User: The target is a DUF3872 domain-containing protein from Bacteroidota: MKLFFIIHFFLVAAIYGCRDAKPVLIQEFIPGTYIRFSSHELGKEHDTLTISVQNENATQYKITRRWKYERTGEAPEYQLIKTAGIYRDTENLLEDMDTGDLYSFDLKQNCLFIGTIKYQML

The starting binder is a nanobody, numbered sequentially along its chain: QVQLQESGGGLVQAGGSLRLSCAASGRISSNSLLGWFRQAPGKEREFVAAVLWLNGSTYNADSVKGRFTISRDNAKNTVSLQMNSLKPEDTAVYYCAASPVPSLGLGDYQYWGQGTQVTVSS

The two are predicted to dock like this:
Amino acid sequence: MKLFFIIHFFLVAAIYGCRDAKPVLIQEFIPGTYIRFSSHELGKEHDTLTISVQNENATQYKITRRWKYERTGEAPEYQLIKTAGIYRDTENLLEDMDTGDLYSFDLKQNCLFIGTIKYQML
Amino acid sequence: QVQLQESGGGLVQAGGSLRLSCAASGRISSNSLLGWFRQAPGKEREFVAAVLWLNGSTYNADSVKGRFTISRDNAKNTVSLQMNSLKPEDTAVYYCAASPVPSLGLGDYQYWGQGTQVTVSS
């Protein structure tokens, strides 16, 4: 009991003592805004994922996707998609409970992946 | 994971009509775009039309606008392409494809059917 408090305290103190330090836990990294740009022959696309925590133990998340599509010479089109996520502790993945998509996170690159598709954290 | 199977290709005279169908296996997420690409001999694969599973919103290439209509049937897990006023320039292999994210860019379509030949004779 006391040894676990000491280890936990050192991890918290390390985070507070280094203001630019990245999170040491995946669940602390997950909340945020992730964006993907693409440009192709049909136009330009912006795909923005905003992930927010929904409970104190960071096992439930809200996922909001904003997809903007700009066809060459046309006004932008928008889609808003809201889904729920459950953190899968064993695999260190976020599962989208509405779509079945699995989000993996790379703390070194500050990004998430859906399959091979990369979204960069803002 | 989605597996895709096309049907309905064939030979048709210019000015005629043809209906392509694509059966999808597995659950289609609301994030998915399902649609059609085509590839003529000696040309790159090009976007034809897609539908957003969330709400049935459709996206068409300018070259087929007004002639081709894409639709979905949620109960049958199918996407169809009604092709009217066919021209010899529409001759190609037509591929059913799915993107796990909202995207019209060729590189984001990760699930592909085997293709079905459409030949439009003068």

Reply: Every structure and binding effect discussed here is computed, not measured.

User: In the binder, Arg27 packs on target Asp98 and Thr99 and hydrogen-bonds to the Asp98 backbone. Leu54 touches target Ile81, and Leu104 touches Trp67 and Tyr69. Does a variant with Arg27 to Gln, Leu54 to Ile and Leu104 to Tyr gain or lose affinity?

Reply: It is predicted to lose affinity. Ile54 and Tyr104 keep the old contacts, but Gln27 makes no lasting ones, which may contribute. The starting design remains the template, the best so far.

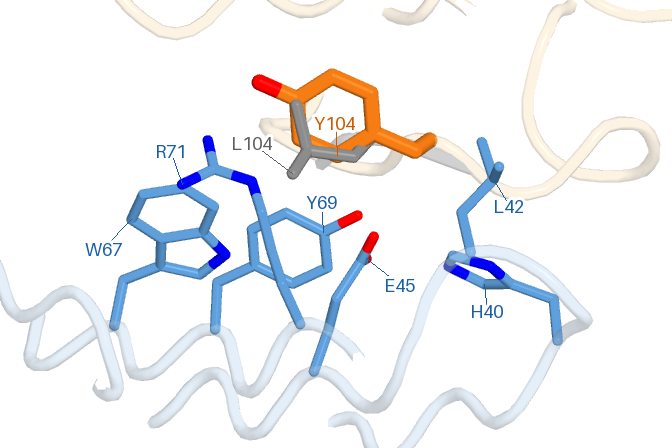
Leu104 to Tyr near target Glu45, Trp67 and Tyr69, with the old side chain gray, the new one orange and target residues blue. The close-ups each come from a single predicted structure, whose polar contacts are dashed; the text counts only contacts that most of the models share.

User: Binder Asn31, in CDR1, rests on target Ile81. How does Asn31 to Lys, together with Arg27 to Lys, change binding?

Reply: It erodes predicted binding. Lys31 forms salt bridges with target Asp96 and Asp101 but sits close to the positive Arg65, while Lys27 only grazes the target. Repulsion and the lost Arg27 contacts may outweigh the new bridges.

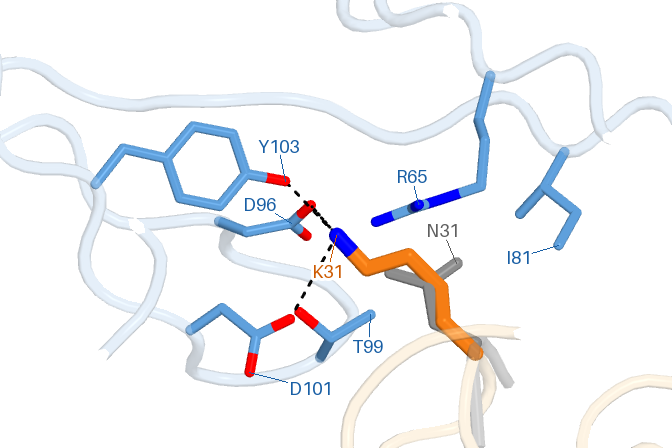
Asn31 to Lys among target Arg65, Ile81, Asp96 and Asp101.

User: Binder Leu52 lies against target Gln79, and binder Asp108 forms a salt bridge with target Arg36. Is Leu52 to His with Asp108 to Ser worth synthesizing for tighter binding?

Reply: Probably not; predicted binding looks unchanged. Both contacts fade, but binder Arg27 picks up a salt bridge with target Glu95, and CDR1 rearranges its hydrogen bonds, perhaps compensating.

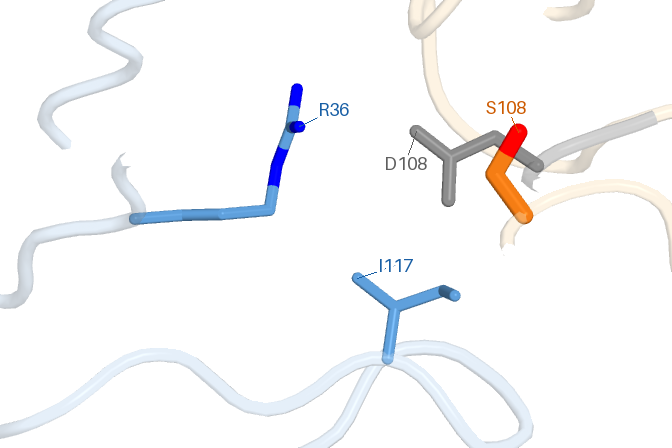
Asp108 to Ser beside target Arg36 and Ile117.

User: In CDR3, Gly105 brushes target His40 and Glu45, and Gln110 hydrogen-bonds to target Thr116. True or false: Gly105 to Leu with Gln110 to Lys changes binding very little.

Reply: False; predicted binding improves. Leu105 packs against target His40, while Lys110 keeps the Thr116 bond and also lies against Ile117. The added nonpolar contact plausibly helps, though the credit cannot be divided. This variant becomes the template.

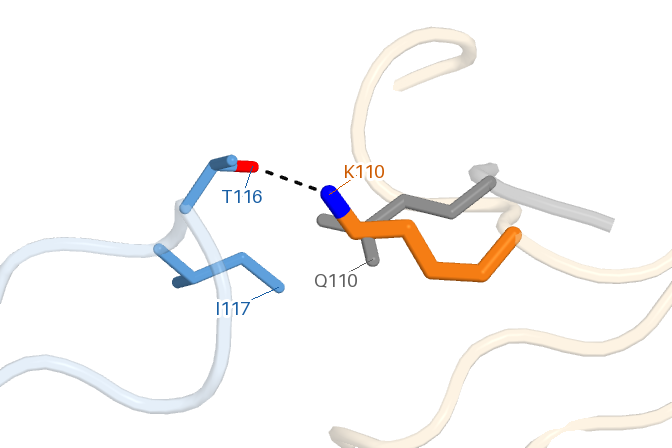
Gln110 to Lys beside target Thr116 and Ile117.

User: Binder Asn31 now only skims the target. Tyr59 contacts target Trp67 and Tyr69 and hydrogen-bonds to Gln79. Pro102 sits on target Arg65 and Trp67, with a backbone bond to Trp67. Would Asn31 to Gly, Tyr59 to Arg and Pro102 to Leu bind weaker or stronger than the template?

Reply: Much weaker, the predictions say. Arg59 gains a salt bridge with target Glu77 but gives up Tyr69 and the Gln79 bond. Leu102 leaves target Arg65, and Gly31 contributes little. Losing both the aromatic ring and the rigid proline may loosen the fit around target Trp67.

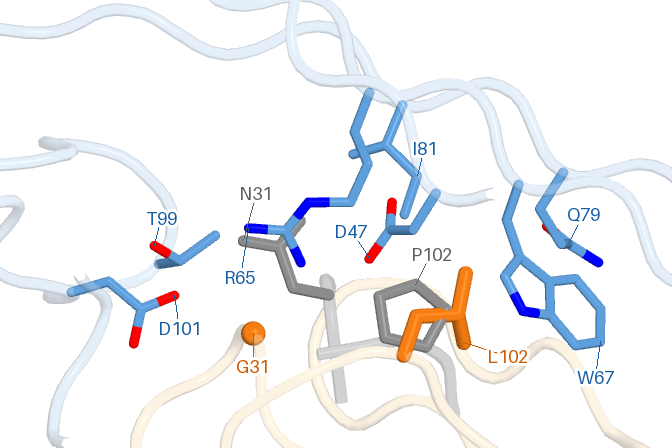
Pro102 to Leu and Asn31 to Gly, with target Arg65, Trp67, Gln79 and Ile81.

User: Binder Ser30 and Ser103 make only glancing contacts. Leu104 touches target Tyr69, and its backbone bonds to Glu45. Do Ser30 to Phe, Ser103 to Thr and Leu104 to Phe gain or lose affinity?

Reply: The variant loses affinity in the model. Phe30 covers target Thr83, Asp98 and Thr99, Thr103 hydrogen-bonds to Glu45, and Phe104 adds Leu42 and Trp67. These richer contacts do not explain the loss.

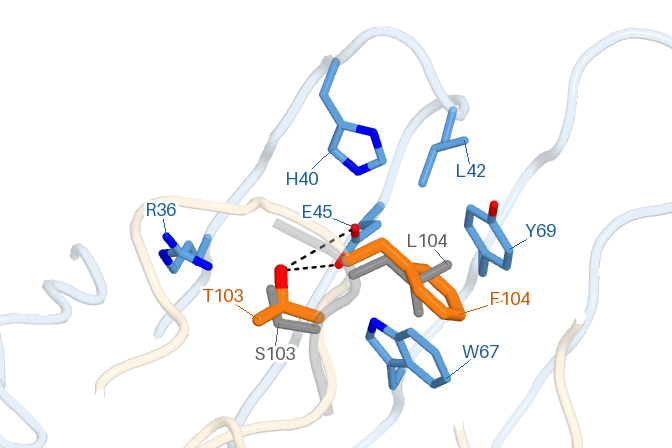
Leu104 to Phe and Ser103 to Thr near target Leu42, Glu45, Trp67 and Tyr69.

User: Binder Leu52 still meets target Gln79, between the same lightly engaged serines in the sequence. What do Ser30 to Asn, Leu52 to Ile and Ser103 to Gly do to binding?

Reply: They sharply erode computed binding. Ile52 reaches target Trp67, but binder Leu33 loses its packing there and Pro102 loses its backbone bond. Asn30 and Gly103 hardly engage. Glycine may make CDR3 too flexible, or the branched isoleucine may displace its neighbors.

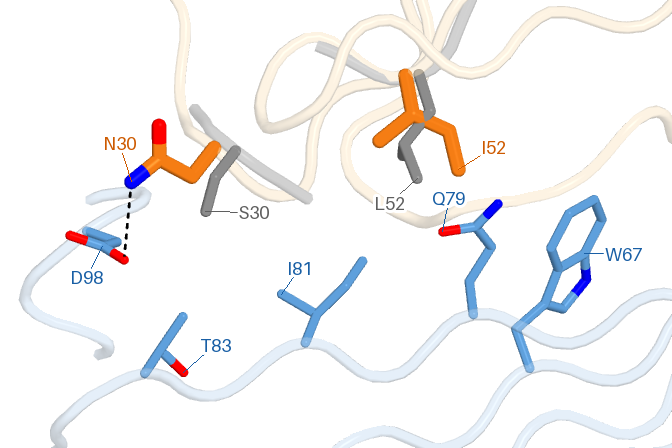
Leu52 to Ile and Ser30 to Asn, with target Trp67, Gln79 and Asp98.

User: Binder Val101 nestles against target Arg65, Ile114 and Ile117, while Leu52 and Tyr59 both contact target Gln79. Is Leu52 to Lys, Tyr59 to Arg and Val101 to Leu worth making?

Reply: No, it is predicted to bind far worse. No reliable bound arrangement emerges, so the new contacts are unknown. Two positive charges in place of packing side chains may be to blame, as may the larger residue at 101.

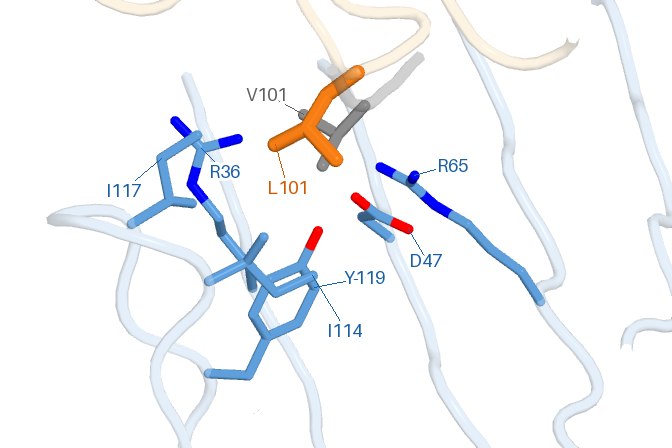
Val101 to Leu near target Arg65, Ile114 and Ile117.

User: Binder Ser57, in CDR2, hydrogen-bonds to target Gln79, and Leu104 lies on target Tyr69. True or false: Ser57 to Tyr with Leu104 to Tyr changes binding very little.

Reply: False; predicted binding deteriorates greatly, and the binder's placement becomes uncertain. Every variant so far with an aromatic residue at 104 has fared worse, hinting at a shape mismatch, but Tyr57 could also be responsible.

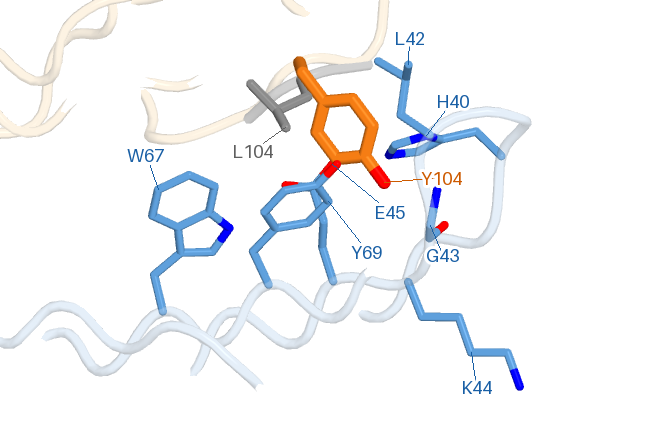
Leu104 to Tyr, laid onto the template's pose, near target Leu42, Glu45, Trp67 and Tyr69.

User: Binder Ser30 grazes target Ile81, Leu33 packs on Trp67, and Pro100 only skirts Asp101 and Ile117. Would Ser30 to Val, Leu33 to Met and Pro100 to Arg bind weaker or stronger?

Reply: Stronger, according to the predictions. Val30 settles on target Ile81, Met33 keeps the Trp67 contact, and Arg100 forms a salt bridge with target Asp101. Binder Leu104 also regains contact with Trp67. Two underused positions now complement the surface they face, a likely source of the gain. All three replacements enter the template.

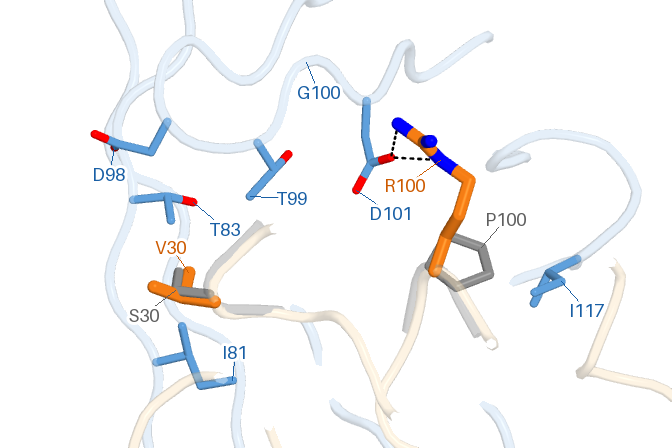
Ser30 to Val and Pro100 to Arg, with target Ile81, Thr99 and Asp101.

User: Binder Leu54 touches target Ile81, and Ser57 still bonds to Gln79. Does Leu54 to Pro with Ser57 to Lys gain or lose affinity?

Reply: Neither; predicted affinity is about the same. Pro54 falls out of contact, while Lys57 trades the hydrogen bond for a salt bridge with target Glu77. The gain and losses may cancel, and the template stays.

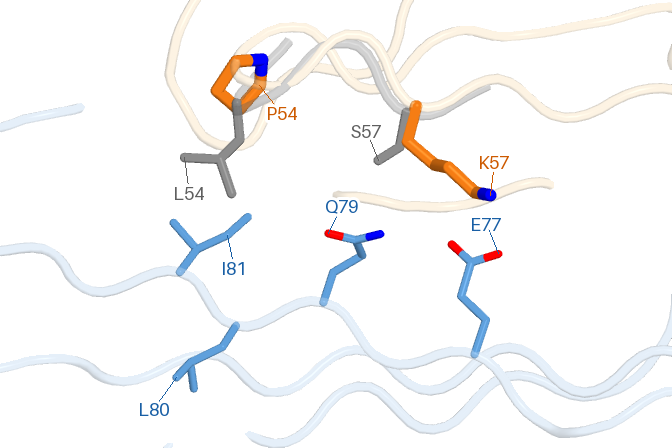
Ser57 to Lys and Leu54 to Pro along target Glu77, Gln79 and Ile81.

User: Binder Asn31 now hydrogen-bonds to target Arg65 and touches Thr99, while Ser32 and Leu106 have no stable contacts. How do Asn31 to Thr, Ser32 to Tyr and Leu106 to Arg affect binding?

Reply: They leave predicted binding much as it is. Thr31 packs on target Ile81 and Thr99, but the Arg65 bond goes and binder Val30 leaves Ile81. Tyr32 and Arg106 stay unengaged, so this looks like an even exchange.

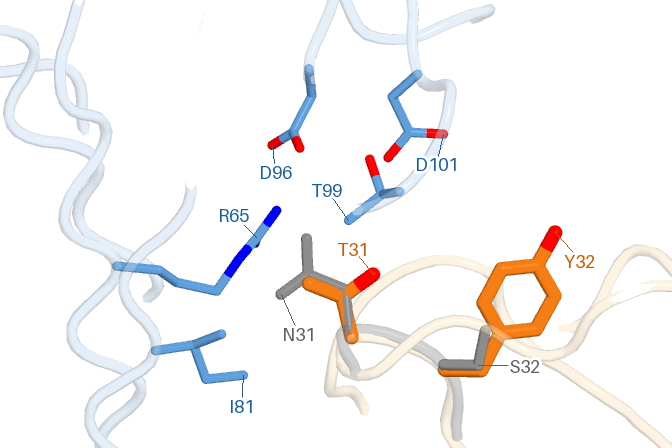
Asn31 to Thr and Ser32 to Tyr near target Arg65, Ile81, Thr99 and Asp101.

User: Binder Asn55 and Ser57 both bond to target Gln79, and Pro102 sits on Arg65 and Trp67. Is Asn55 to Leu, Ser57 to Glu and Pro102 to Val worth synthesizing?

Reply: No, its computed binding is far worse, and the binder docks differently. Leu55 meets target Tyr69 and Glu77, Glu57 pairs with Arg71, and Val102 moves to His40, Leu42, Glu45 and Tyr69. Removing the Gln79 bonds and the proline together probably undermines the original orientation.

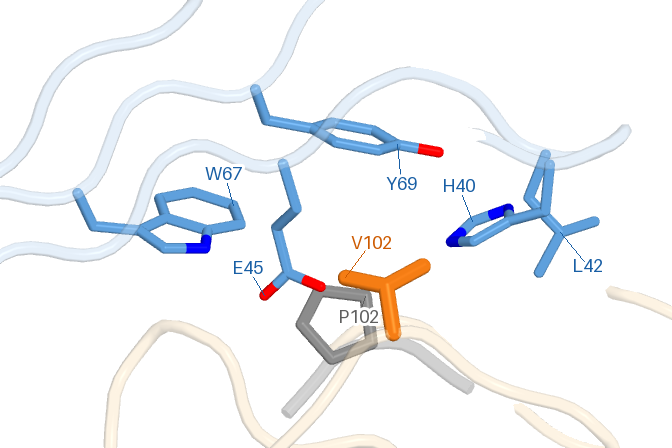
Pro102 to Val, with the old binder laid onto the new pose, near target His40, Leu42, Glu45 and Tyr69.

User: Binder Pro102 and Leu104 both pack on target Trp67, and their backbones bond to Trp67 and Glu45, respectively. True or false: Pro102 to Asn with Leu104 to Ile changes binding very little.

Reply: False; predicted binding deteriorates severely, with no trustworthy model of the complex. Both replacements alter backbone preferences, so CDR3 may lose the shape those bonds require.

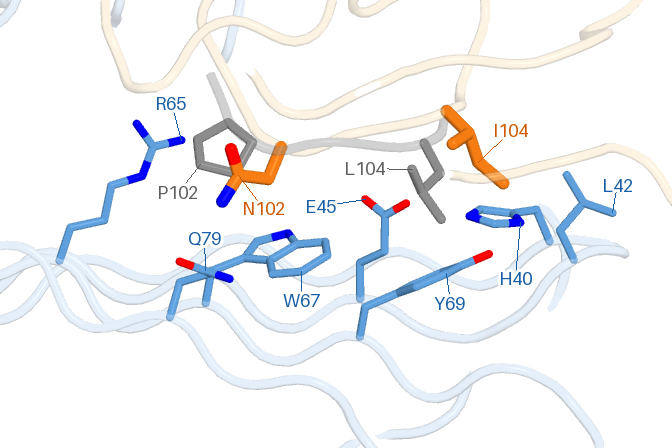
Pro102 to Asn and Leu104 to Ile near target Glu45, Arg65, Trp67 and Tyr69.

User: Take the same two Trp67 contacts, plus binder Asn55's bond to target Gln79. Would Asn55 to Leu, Pro102 to Ile and Leu104 to Tyr bind weaker or stronger?

Reply: Far weaker, by prediction, and again the binder finds no convincing position. Leucine cannot make the side-chain bond to target Gln79, and isoleucine lacks proline's backbone restraint, which hydrophobicity alone seems unable to replace.

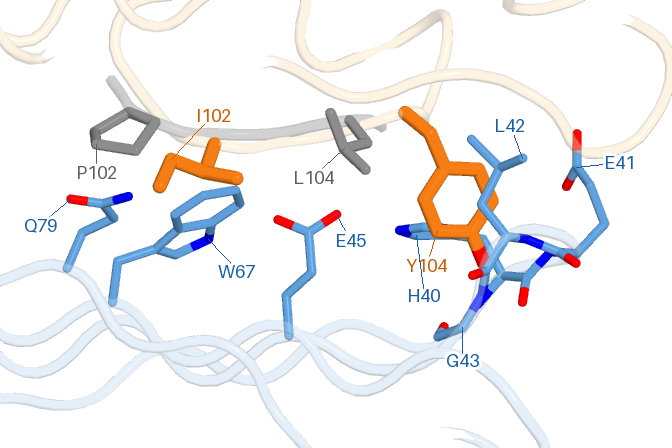
Pro102 to Ile and Leu104 to Tyr, laid onto the template's pose, near target Glu45, Trp67 and Gln79.

User: Binder Ser29 rests on target Thr99, and Ser103 brushes Glu45 and Trp67. Does Ser29 to Arg with Ser103 to Thr gain or lose affinity?

Reply: It is predicted to lose a great deal. Arg29 keeps its contact and adds a bond to the Thr99 backbone, Thr103 remains peripheral, and binder Val30 slips off target Ile81. These small shifts hardly account for so large a drop.

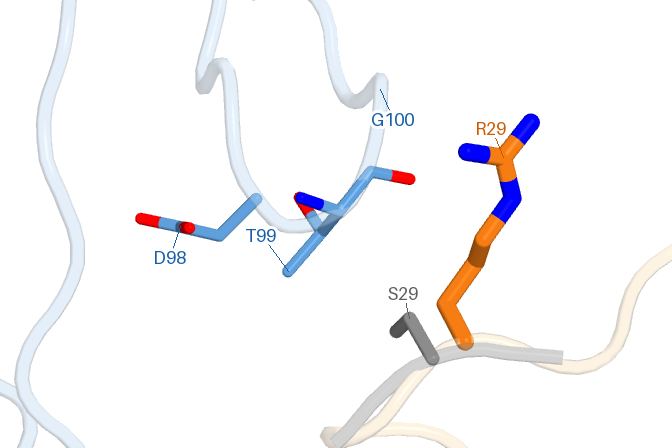
Ser29 to Arg beside target Asp98, Thr99 and Gly100.

User: In the template's CDR1, Ser29 and Asn31 touch target Thr99, Asn31 bonds to Arg65, and Ser32 is unengaged. How do Ser29 to Gly, Asn31 to Thr and Ser32 to Tyr change binding?

Reply: They boost predicted binding, making this the template. Gly29 makes little contact, Thr31 takes over target Ile81 from binder Val30, and Tyr32 now packs against and hydrogen-bonds to target Asp101. Thr31 and Tyr32 brought no gain alongside Ser29 and Arg106, so context matters. Glycine may let the loop seat the tyrosine, though keeping Leu106 could also count.

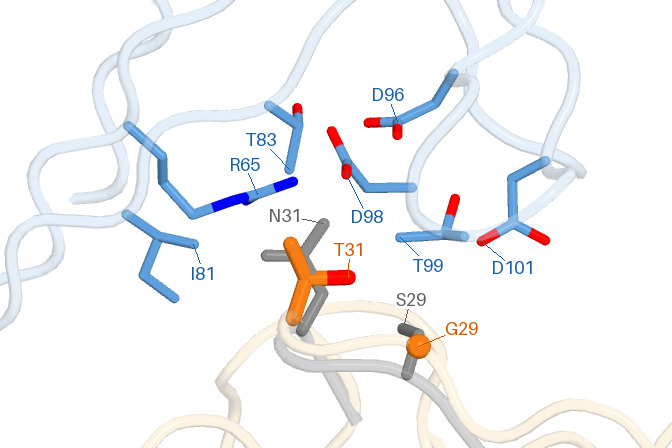
Asn31 to Thr and Ser29 to Gly near target Ile81, Asp98 and Thr99.

User: Which design is best overall?

Reply: That latest variant, predicted to bind far better than the start. It carries Gly29, Val30, Thr31, Tyr32, Met33, Arg100, Leu105 and Lys110: QVQLQESGGGLVQAGGSLRLSCAASGRIGVTYMLGWFRQAPGKEREFVAAVLWLNGSTYNADSVKGRFTISRDNAKNTVSLQMNSLKPEDTAVYYCAASRVPSLLLGDYKYWGQGTQVTVSS

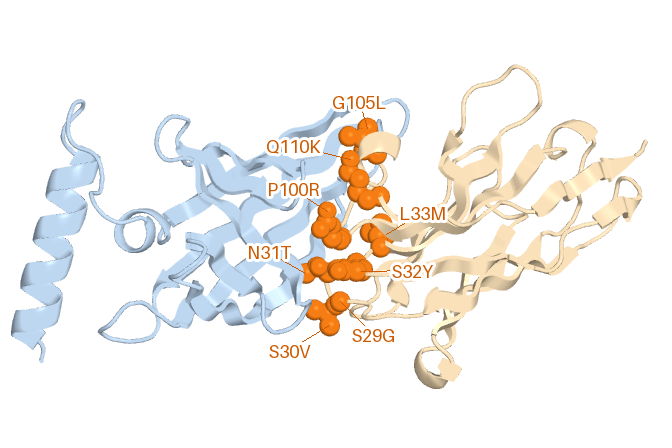
The final complex, target pale blue and binder pale orange, with side chains that differ from the start as orange spheres.

User: What does this target want from a binder?

Reply: The predictions favor a preserved core around target Arg65, Trp67, Tyr69 and Gln79. That means rigid Pro102, aliphatic Val101 and Leu104, aromatic Tyr59 and polar Asn55 in the binder, with Ser103 left alone.

Around that core, they favor Arg27 reaching the target's Thr99 loop, flexible Gly29, compact Thr31 on Ile81, and nonpolar Met33 on Trp67. Binder Tyr32 and Arg100 offer polar partners for target Asp101, Leu105 covers His40, and Lys110 bonds to Thr116.

They disfavor replacing binder Pro102, aromatic residues at 104, arginine at 59, and lysine at 31 near target Arg65. Extra contacts or salt bridges alone do not ensure a predicted gain, and because every variant combines replacements, each single-position preference remains an inference.